# An antibody Fv against a bacterial phosphotyrosine protein phosphatase

The target is a bacterial phosphotyrosine protein phosphatase: MKKVLMVCSGNLDRSPTAAMVLAEMCAPMWVASAGTERWAKNKVTQELLEEADIICVMEDAHHRHIHKQFGPEHASKVVVLDVPDNYVCWDADLVRILKPKIRAALGLPTSQ

The starting Fv, numbered sequentially along each chain: VH: QITLKESGPTLVKPTQTLTLTCTFSGFSLSNGFVFPSWIRQPPGKALEWLASIIYQDFKAYNPSLKSRLTVTKDTSKNQVVLTMTNMDPVDTATYYCARKALGALDYWGQGTLVTVSS VL: DIQMTQSPSSLSTSVGDRVTITCRASQDIVNDLAWYQQKPGKAPKLLIYDASILQSGVASRFSGSGSGTDFTFTISSLQPEDVATYFCQQYLPGALTFGQGTKLEIK

Structure prediction before any mutation:
């Protein structure tokens, strides 16, 4: 199983929920969550980006932030999940949106 | 050999607080991808999920019961504790601890019947 | 909340017969569904997870299929030891919900 980094802005709601969802769906080799903002609970670092096999970001702005702050070398590992900042952590609607998007991003089995 | 065992009172009076402990053997609660869970079953009725401790110790609770529930984990004792406040006769049920792995509950304790009665 | 509707509520059949139990979710749960067996006075036992994957140590006569909202649990040839209540459980959202169960008996 792959090493996965989940990224949102503050690392309070979307990226921690995404990490928890993945951990429930399968046992990844490694999963972590981080944020792009200066005030993020766990900030994105070069070390986290390098360790990840796949970097799932919630919005395209997060992808652009990574490119701007850390350069283009991680671009091929980035997948944009396109999940808006409308949820609190572990919100049932957020989990419902995240599961299929994470499955698709990681190439995991889907229904059908 | 993985086993789970519930312990605590079997009789509680209305309004009292129920405290149940689950002791895990055969694996460590420090494992980051298995999640202690509590489920209850009223006599002759469906199972009802109460709480889980999921990845990085996030506590998830049944929304209809959240204000009454607290779950905590002690990895040094390999134990999880459920507290449920303001017990009522309708809370009479068999209480199970279980292990959630890959979303499903793959190991269950034997259960403990808790009766709420004056 | 995702409601699980299970049918039939009870079933009486003969040893060797094929048994089919269905479970319907009120919302698309992809394949996040498990099946359990519970004998009287005992804890549930996980038989199937992810709708169709057999748990280790479970007899091959048990199987599951389906995705989305409609799921089927099958016992290919009923054995005397299979007398139990069977129920489904969804685990897509943060809250877990269970079917009401199907009581299986032998004629």
């Amino acid at each position: 199983m792959k090493k996965v980094l989940m990224v949102c802005s503050g690392n309070l709601d979307r990226s921690p929920t995404a990490a928890m969802v993945l951990a429930e769906m399968c046992a990844p080799m490694w999963v972590a969550s981080a944020g792009t903002e200066r005030w993020a609970k766990n900030k994105v670092t070069q070390e986290l980006l390098e360790e990840a096999d796949i970097i799932c970001v919630m919005e395209d702005a997060h992808h652009r932030h990574i490119h701007k702050q850390f350069g283009p070398e991680h671009a091929s590992k980035v997948v944009v999940l396109d999940v808006p900042d409308n949820y609190v952590c572990w919100d049932a609607d957020l989990v419902r949106i995240l599961k299929p998007k994470i499955r698709a991003a990681l190439g995991l089995p889907t229904s059908q | 050999q993985i086993t789970l065992k519930e312990s605590g009172p079997t009789l509680v009076k209305p309004t009292q607080t129920l405290t149940l402990t689950c002791t895990f053997s055969g694996f460590s609660l420090s494992n980051g991808f298995v999640f202690p869970s509590w489920i209850r079953q009223p006599p002759g009725k469906a199972l009802e999920w109460l709480a889980s401790i999921i990845y990085q110790d996030f506590k998830a609770y049944n929304p209809s019961l959240k204000s009454r529930l607290t779950v905590t984990k002690d990895t040094s004792k390999n134990q999880v504790v459920l507290t449920m406040t303001n017990m009522d006769p309708v809370d009479t049920a068999t209480y199970y601890c279980a292990r959630k792995a890959l979303g499903a509950l793959d190991y269950w304790g034997q259960g403990t019947l808790v009766t709420v009665s004056s | 909340d995702i409601q699980m509707t299970q049918s039939p509520s009870s079933l009486s059949t003969s040893v060797g017969d094929r048994v089919t139990i269905t479970c319907r979710a009120s919302q698309d749960i992809v394949n996040d569904l498990a099946w359990y067996q519970q004998k009287p006075g005992k804890a549930p036992k996980l038989l199937i997870y992810d709708a169709s994957i057999l748990q280790s140590g479970v007899a091959s006569r048990f199987s599951g299929s389906g995705s989305g909202t409609d799921f089927t649990f099958t016992i290919s040839s009923l054995q005397p030891e299979d007398v139990a209540t069977y129920f489904c459980q969804q685990y897509l959202p943060g809250a877990l919900t269970f079917g009401q169960g199907t009581k299986l008996e032998i004629k």

All structures and binding outcomes here are computational predictions, and none comes from an assay.

## The heavy-chain loops

Round 1 changes F to R at heavy position 35 and L to K at heavy position 102. The phenylalanine rests on target A23 and E24, the leucine on target C26. This binder is predicted to bind far more weakly than the starting baseline. No reliable pose emerges. Adding charge at hydrophobic contacts may be responsible, but the two changes cannot be separated.

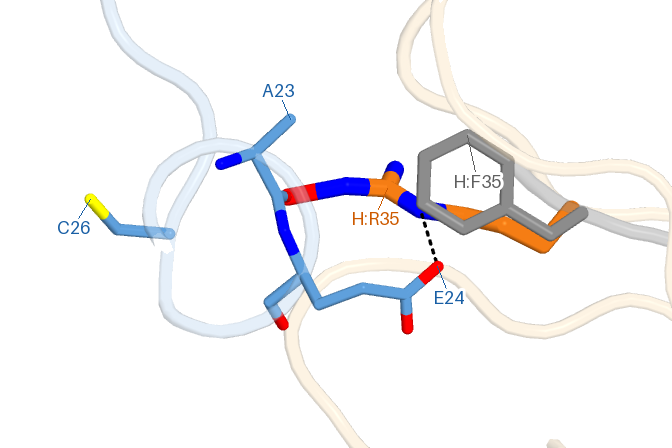
F to R at heavy position 35, with the old side chain gray, the new one orange, and target A23, E24 and C26 blue. The close-ups each come from a single predicted structure, whose polar contacts are dashed; the text goes by what most predictions agree on, which may be fewer bonds.

Round 2 changes F to K at heavy position 58, in CDR-H2, where the ring lies against target M20, C89 and W90. Once this is done, the binder is expected to grip far more loosely than the baseline. Its placement is uncertain, but lysine probably suits this nonpolar patch poorly.

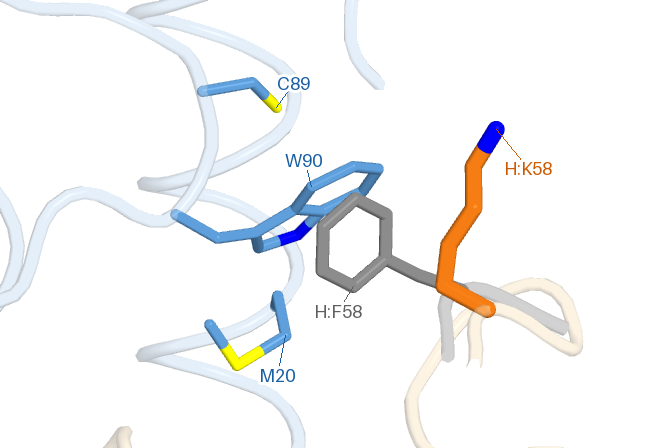
F to K at heavy position 58, with target M20, C89 and W90.

Round 3 changes K to R at heavy position 100, in CDR-H3, where lysine forms a salt bridge with target E24. Predicted affinity worsens sharply. The charge is conserved, and without a trustworthy pose the loss remains unexplained.

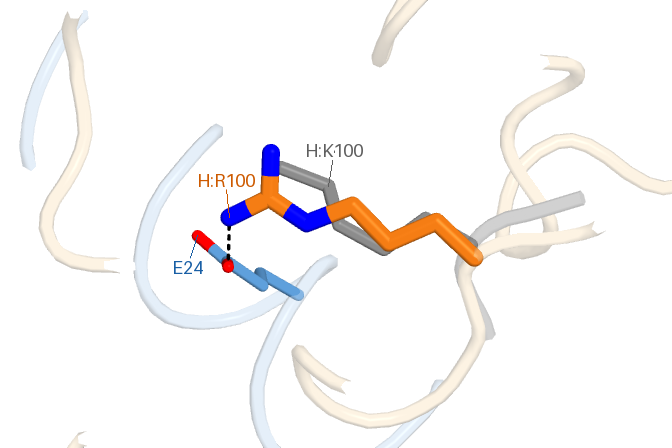
K to R at heavy position 100, with target E24.

## The light-chain loops and CDR-H2

Round 4 changes V to L at light position 30, in CDR-L1, where valine touches target S111. With this change, the complex is predicted to form more readily, and the variant becomes the baseline. Leucine lies against target R96 and K99, and light D28 gains packing and a backbone hydrogen bond with that arginine. Heavy F35 loses target A23, and light D32 its salt bridge to target R103. The longer side chain probably reaches the hydrocarbon stems of the basic residues better.

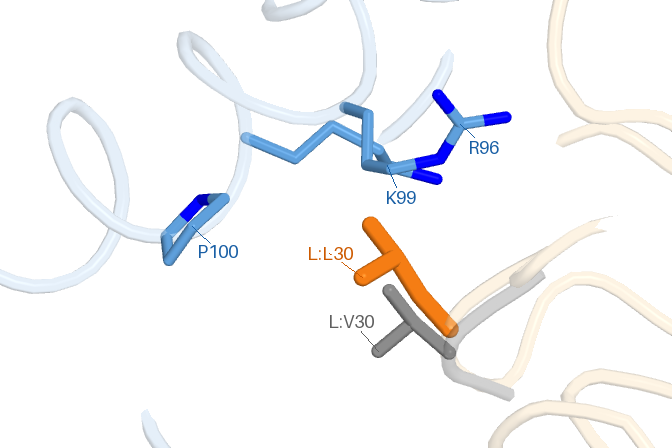
V to L at light position 30, with target R96, K99 and P100 and the old binder laid onto the new pose.

Round 5 changes P to L at light position 93, in CDR-L3, where proline meets target W90 and V95. In the prediction, the variant looks neither better nor worse than the baseline, which stays. Leucine touches target A92 and V95, and the light L92 backbone bonds to target K99. Losses may offset this: heavy I54 leaves target M20 and W90, and light N31 loses its hydrogen bond to target S111.

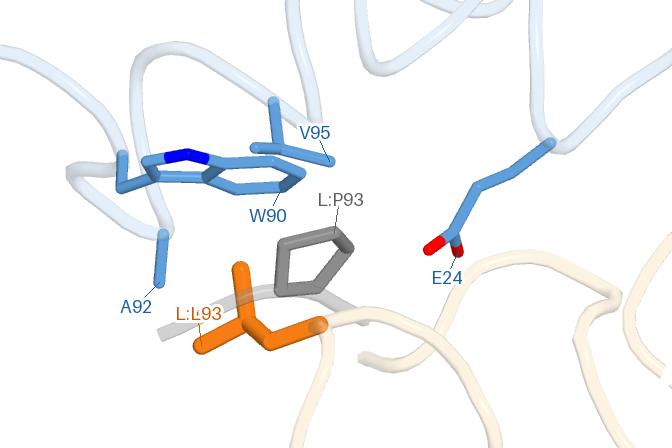
P to L at light position 93, with target W90, A92 and V95.

Round 6 changes Y to W at heavy position 55 and P to G at light position 93. The tyrosine contacts target A19, M20, A23 and V31, hydrogen-bonding to the V31 backbone, while the proline meets target W90 and V95. This binder is predicted to bind more strongly, and both changes enter the baseline.

Tryptophan gives up the hydrogen bond and target A23 but spans target P16, A19 and M20 on a helix and V31, A32 and S33 on a strand. Glycine makes little contact, yet light L92 gains target A92 and light G94 bonds backbone to backbone with target W90. Heavy F58 loses target M20. The broader ring, a more flexible loop or both could account for the gain.

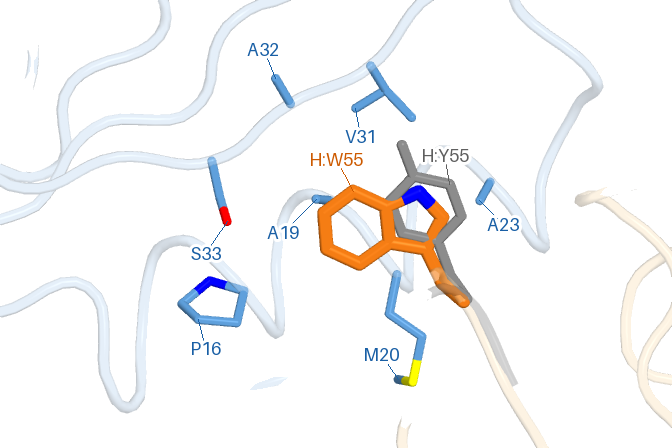
Y to W at heavy position 55, with target P16, A19, M20, V31, A32 and S33.

## Heavy-chain aromatics and CDR-L1

Round 7 changes F to M at heavy position 33 and Q to W at light position 27. The phenylalanine covers target A23, A27 and P28, and the glutamine hydrogen-bonds to target R96. Once both changes are made, the modelled grip is far looser than the baseline's. Methionine keeps only target A23, and tryptophan merely grazes R96. Either the reduced packing or the missing hydrogen bond could be costly.

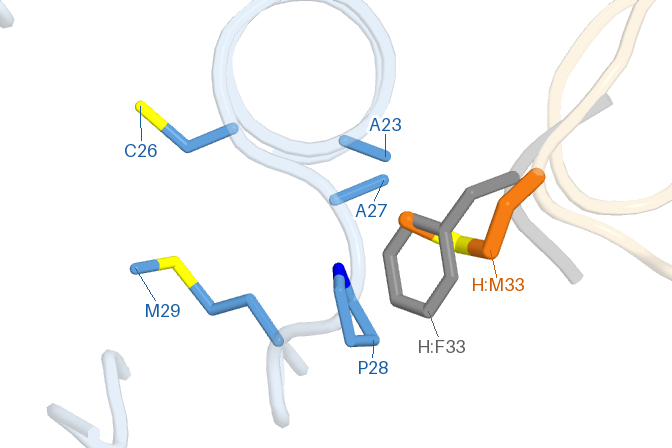
F to M at heavy position 33, with target A23, A27 and P28.

Round 8 again changes F to K at heavy position 58, where the ring now rests only on target W90. Computed affinity worsens. Lysine lands near target K41, suggesting that charge repulsion adds to the loss of aromatic packing.

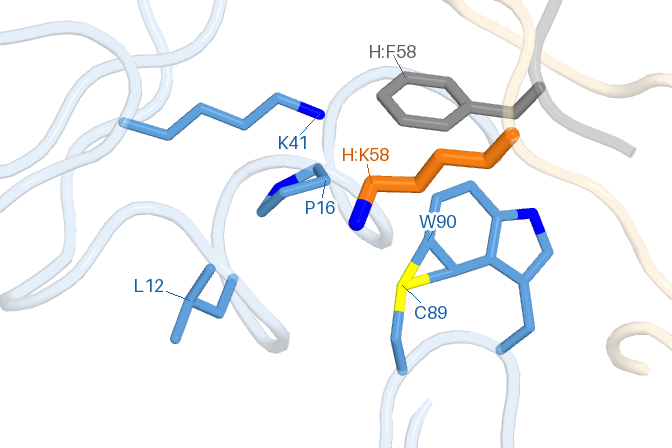
F to K at heavy position 58, with target P16, K41 and W90.

Round 9 changes L back to V at light position 30, where leucine lies against target R96 and K99. With this reversal, the complex is expected to form less readily. Valine only brushes target R96, supporting the inference that reach matters here.

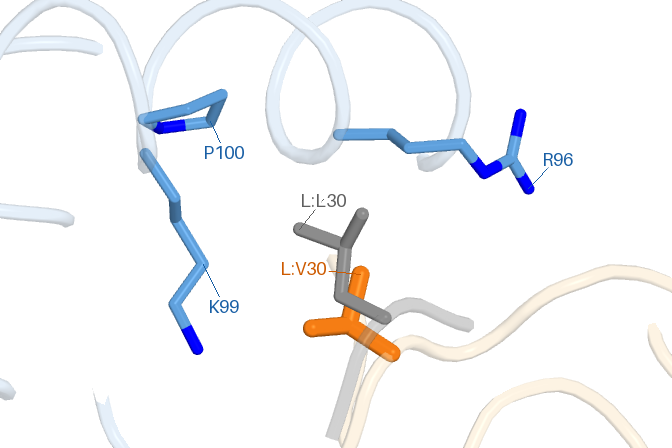
L to V at light position 30, with target R96, K99 and P100.

## The light chain along the target's R96 and K99 helix

Round 10 changes L to F at light position 92, where leucine contacts target A92, V95 and R96. As modelled, the variant looks like a worse binder than the baseline. Phenylalanine sits on target R96, K99 and P100, with a backbone hydrogen bond to K99. Heavy F35 and F58 gain packing, but light D28 and L30 lose target R96. The ring seems to shift the pose at the expense of CDR-L1.

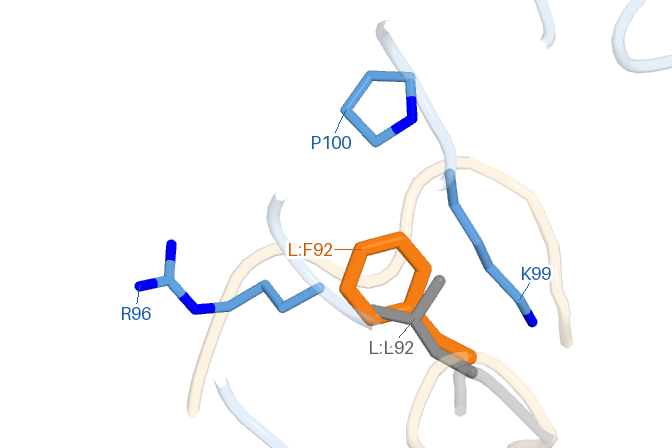
L to F at light position 92, with target R96, K99 and P100 and the old binder superimposed on the new pose.

Round 11 changes Y to S at light position 91 and L to F at light position 92. The tyrosine has no persistent target contact, while the leucine meets target A92, V95 and R96. This binder is predicted to bind far more weakly than the baseline. Serine hardly reaches target K99, phenylalanine rests on R96 and K99, and heavy F58 and light G94 both lose target W90. Since the drop exceeds that of round 10, light Y91 may support the loop's shape.

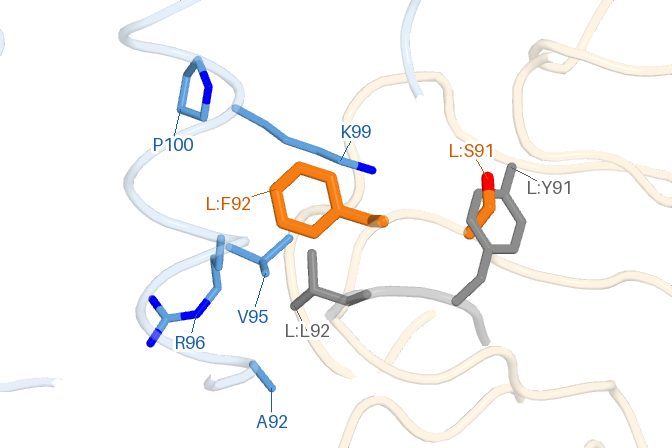
Y to S at light position 91 and L to F at light position 92, with target A92, V95, R96 and K99.

Round 12 changes D to N at light position 28 and D to Q at light position 32. The first aspartate holds target R96 through packing and a backbone hydrogen bond, and the second forms a salt bridge with target K99. Once both are replaced, the expected grip is looser. Asparagine preserves its contacts, while glutamine still lies against target K99 but offers only a hydrogen bond. Removing negative charge beside this basic helix probably weakens attraction, though neither change is isolated.

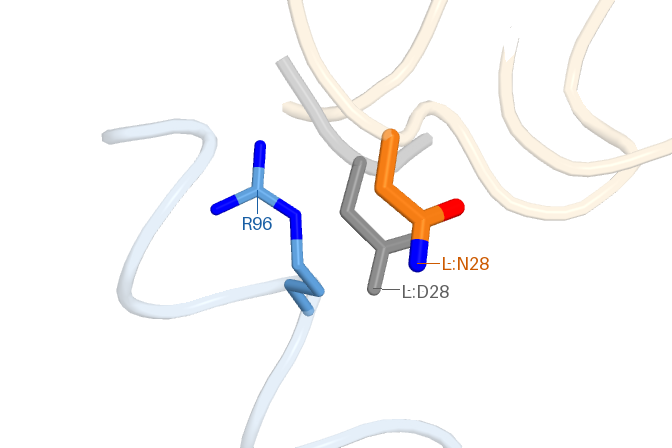
D to N at light position 28, with target R96.

Round 13 changes L to V at light position 92 and G to W at light position 93. The leucine contacts target A92, V95 and R96, and the glycine skims target W90, A92 and V95. Predicted affinity worsens. Valine makes only a backbone hydrogen bond to target K99, while tryptophan covers V95, R96 and K99. As in round 10, the heavy chain gains packing while light D28 and L30 lose target R96, suggesting a similar shift.

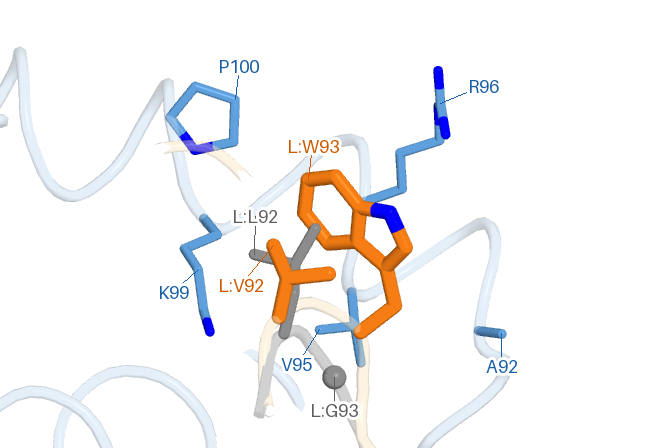
L to V at light position 92 and G to W at light position 93, with target V95, R96 and K99 and the old binder laid onto the new pose.

## Around target E24 and M25

Round 14 changes L to F at heavy position 102, where leucine now only grazes target E24, M25 and C26. With this change, the complex is predicted to form about as readily, so the baseline stays. The ring settles on target M25 and heavy F58 regains target M20. The position seems to tolerate a larger hydrophobic group without profiting from it.

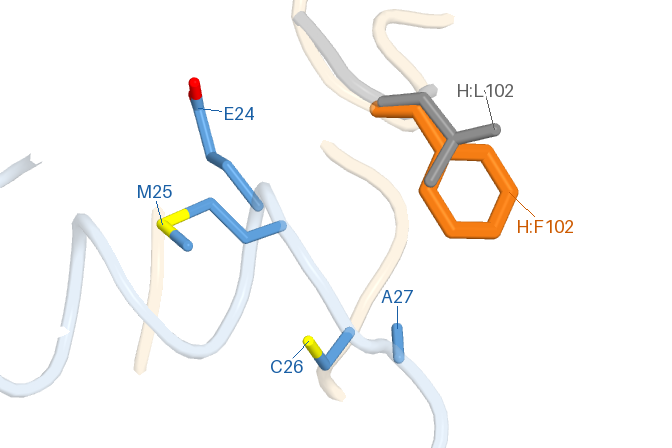
L to F at heavy position 102, with target E24, M25 and C26.

Round 15 changes D to F at light position 32, where aspartate lies against target K99 and pairs with its charge. In the prediction, the variant looks like a worse binder. Phenylalanine contacts target M25, K99 and R103, and the heavy chain gains packing, but the salt bridge disappears and light D28 and L30 lose target R96. Together with round 12, this suggests a preference for an acid here.

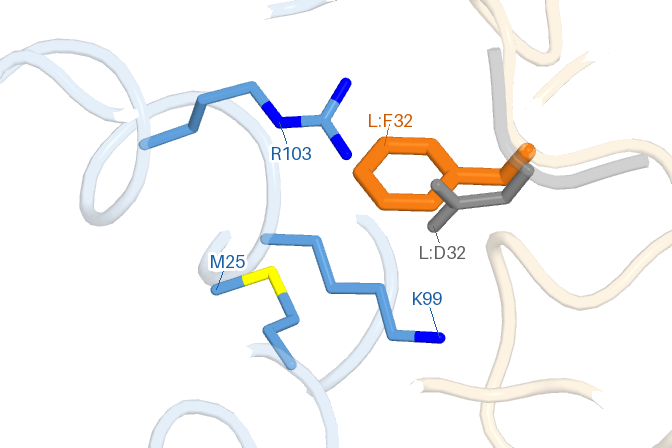
D to F at light position 32, with target M25, K99 and R103 and the old binder superimposed on the new pose.

Round 16 changes G to Y at heavy position 103, where glycine lightly touches target E24. This binder is predicted to bind more weakly than the baseline. Tyrosine only brushes target E24 and M25, while heavy F58 and L102 gain packing. The contacts do not explain the loss, though the loop may need glycine's backbone freedom.

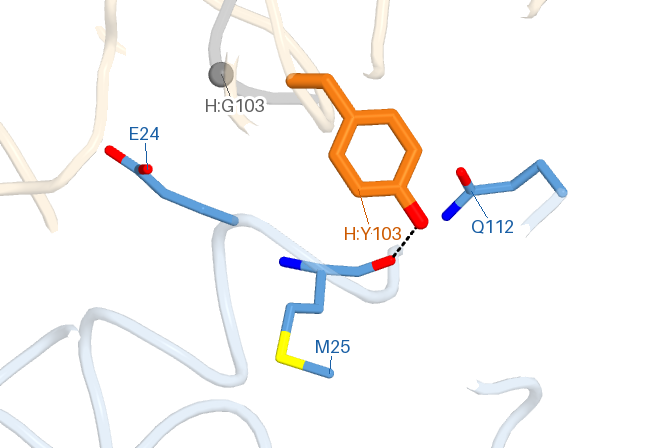
G to Y at heavy position 103, with target E24, M25 and Q112.

Round 17 changes F to K at heavy position 35 and L to I at light position 92. The phenylalanine rests on target E24, the leucine on target A92, V95 and R96. Once both changes are made, the modelled grip loosens. Lysine forms a salt bridge with target E24, but isoleucine and light Q27 lose target R96, and heavy W55 loses target M20. The new ion pair apparently fails to cover these losses, and neither change can be blamed alone.

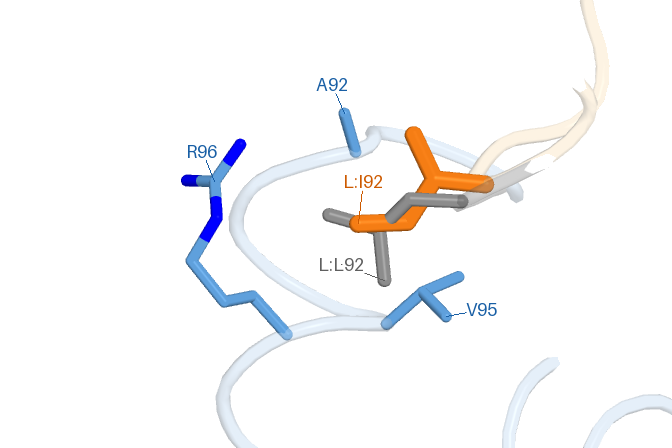
L to I at light position 92, with target A92, V95 and R96.

Round 18 changes K to R at heavy position 100 on the current baseline, where lysine still pairs with target E24. Predicted affinity improves, and the change is kept. Arginine retains the salt bridge, the heavy G103 backbone gains a hydrogen bond to target E24, and heavy F35 reaches target M20. The same change fares far worse in round 3, so the intervening changes probably create a setting that accommodates the larger side chain.

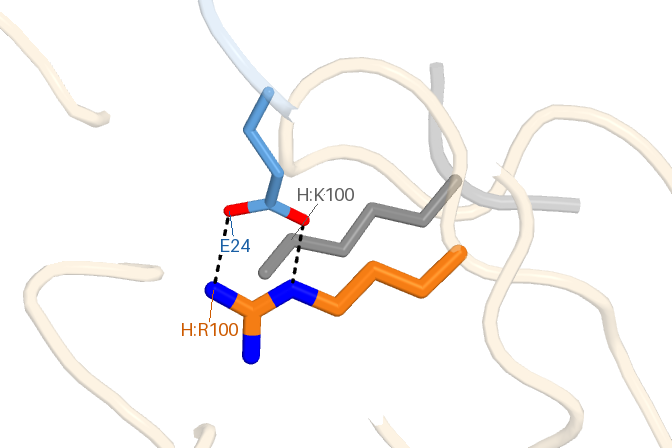
K to R at heavy position 100, beside target E24.

## The whole interface

The best design comes from round 18 and carries heavy W55 and R100 with light L30 and G93. Its interface is modelled with confidence, and it is predicted to bind far more strongly than the start.

Its sequence: VH: QITLKESGPTLVKPTQTLTLTCTFSGFSLSNGFVFPSWIRQPPGKALEWLASIIWQDFKAYNPSLKSRLTVTKDTSKNQVVLTMTNMDPVDTATYYCARRALGALDYWGQGTLVTVSS VL: DIQMTQSPSSLSTSVGDRVTITCRASQDILNDLAWYQQKPGKAPKLLIYDASILQSGVASRFSGSGSGTDFTFTISSLQPEDVATYFCQQYLGGALTFGQGTKLEIK

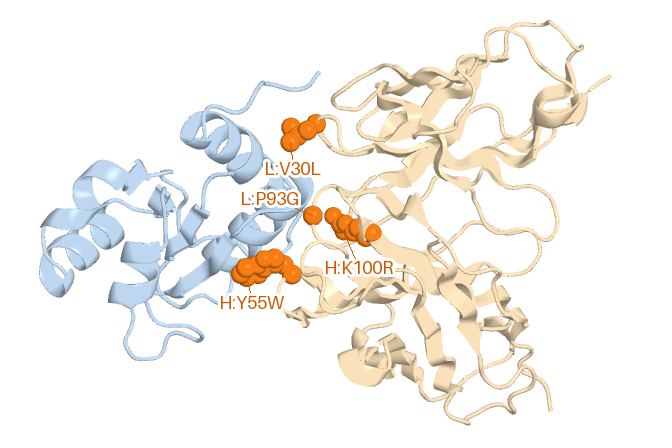
The final complex, with the target pale blue, the binder pale orange and the side chains that differ from the start as orange spheres.

On the heavy chain, the predictions favor aromatic rings over the target's nonpolar surface: F33 on target A23, A27, P28 and M29, F35 on target M20 and E24, and W55 across helix and strand. Heavy F58 and the aliphatic I54 share target W90. Target E24 takes a basic partner at heavy position 100, with arginine preferred only in the later setting.

On the light chain, they favor leucines at positions 30 and 92 along the target's R96 and K99 helix, an acid at position 32 for target K99, and hydrogen bonds from positions 27 and 28 to target R96. Glycine at light position 93 accompanies a neighboring backbone bond to target W90, although its contribution is not separated from that of heavy W55.

The predictions disfavor lysine at heavy position 58 and aromatic replacements at light positions 32 and 92 or heavy position 103. They also caution against shrinking light Y91, and against gaining packing at the cost of the light chain's hold on target R96.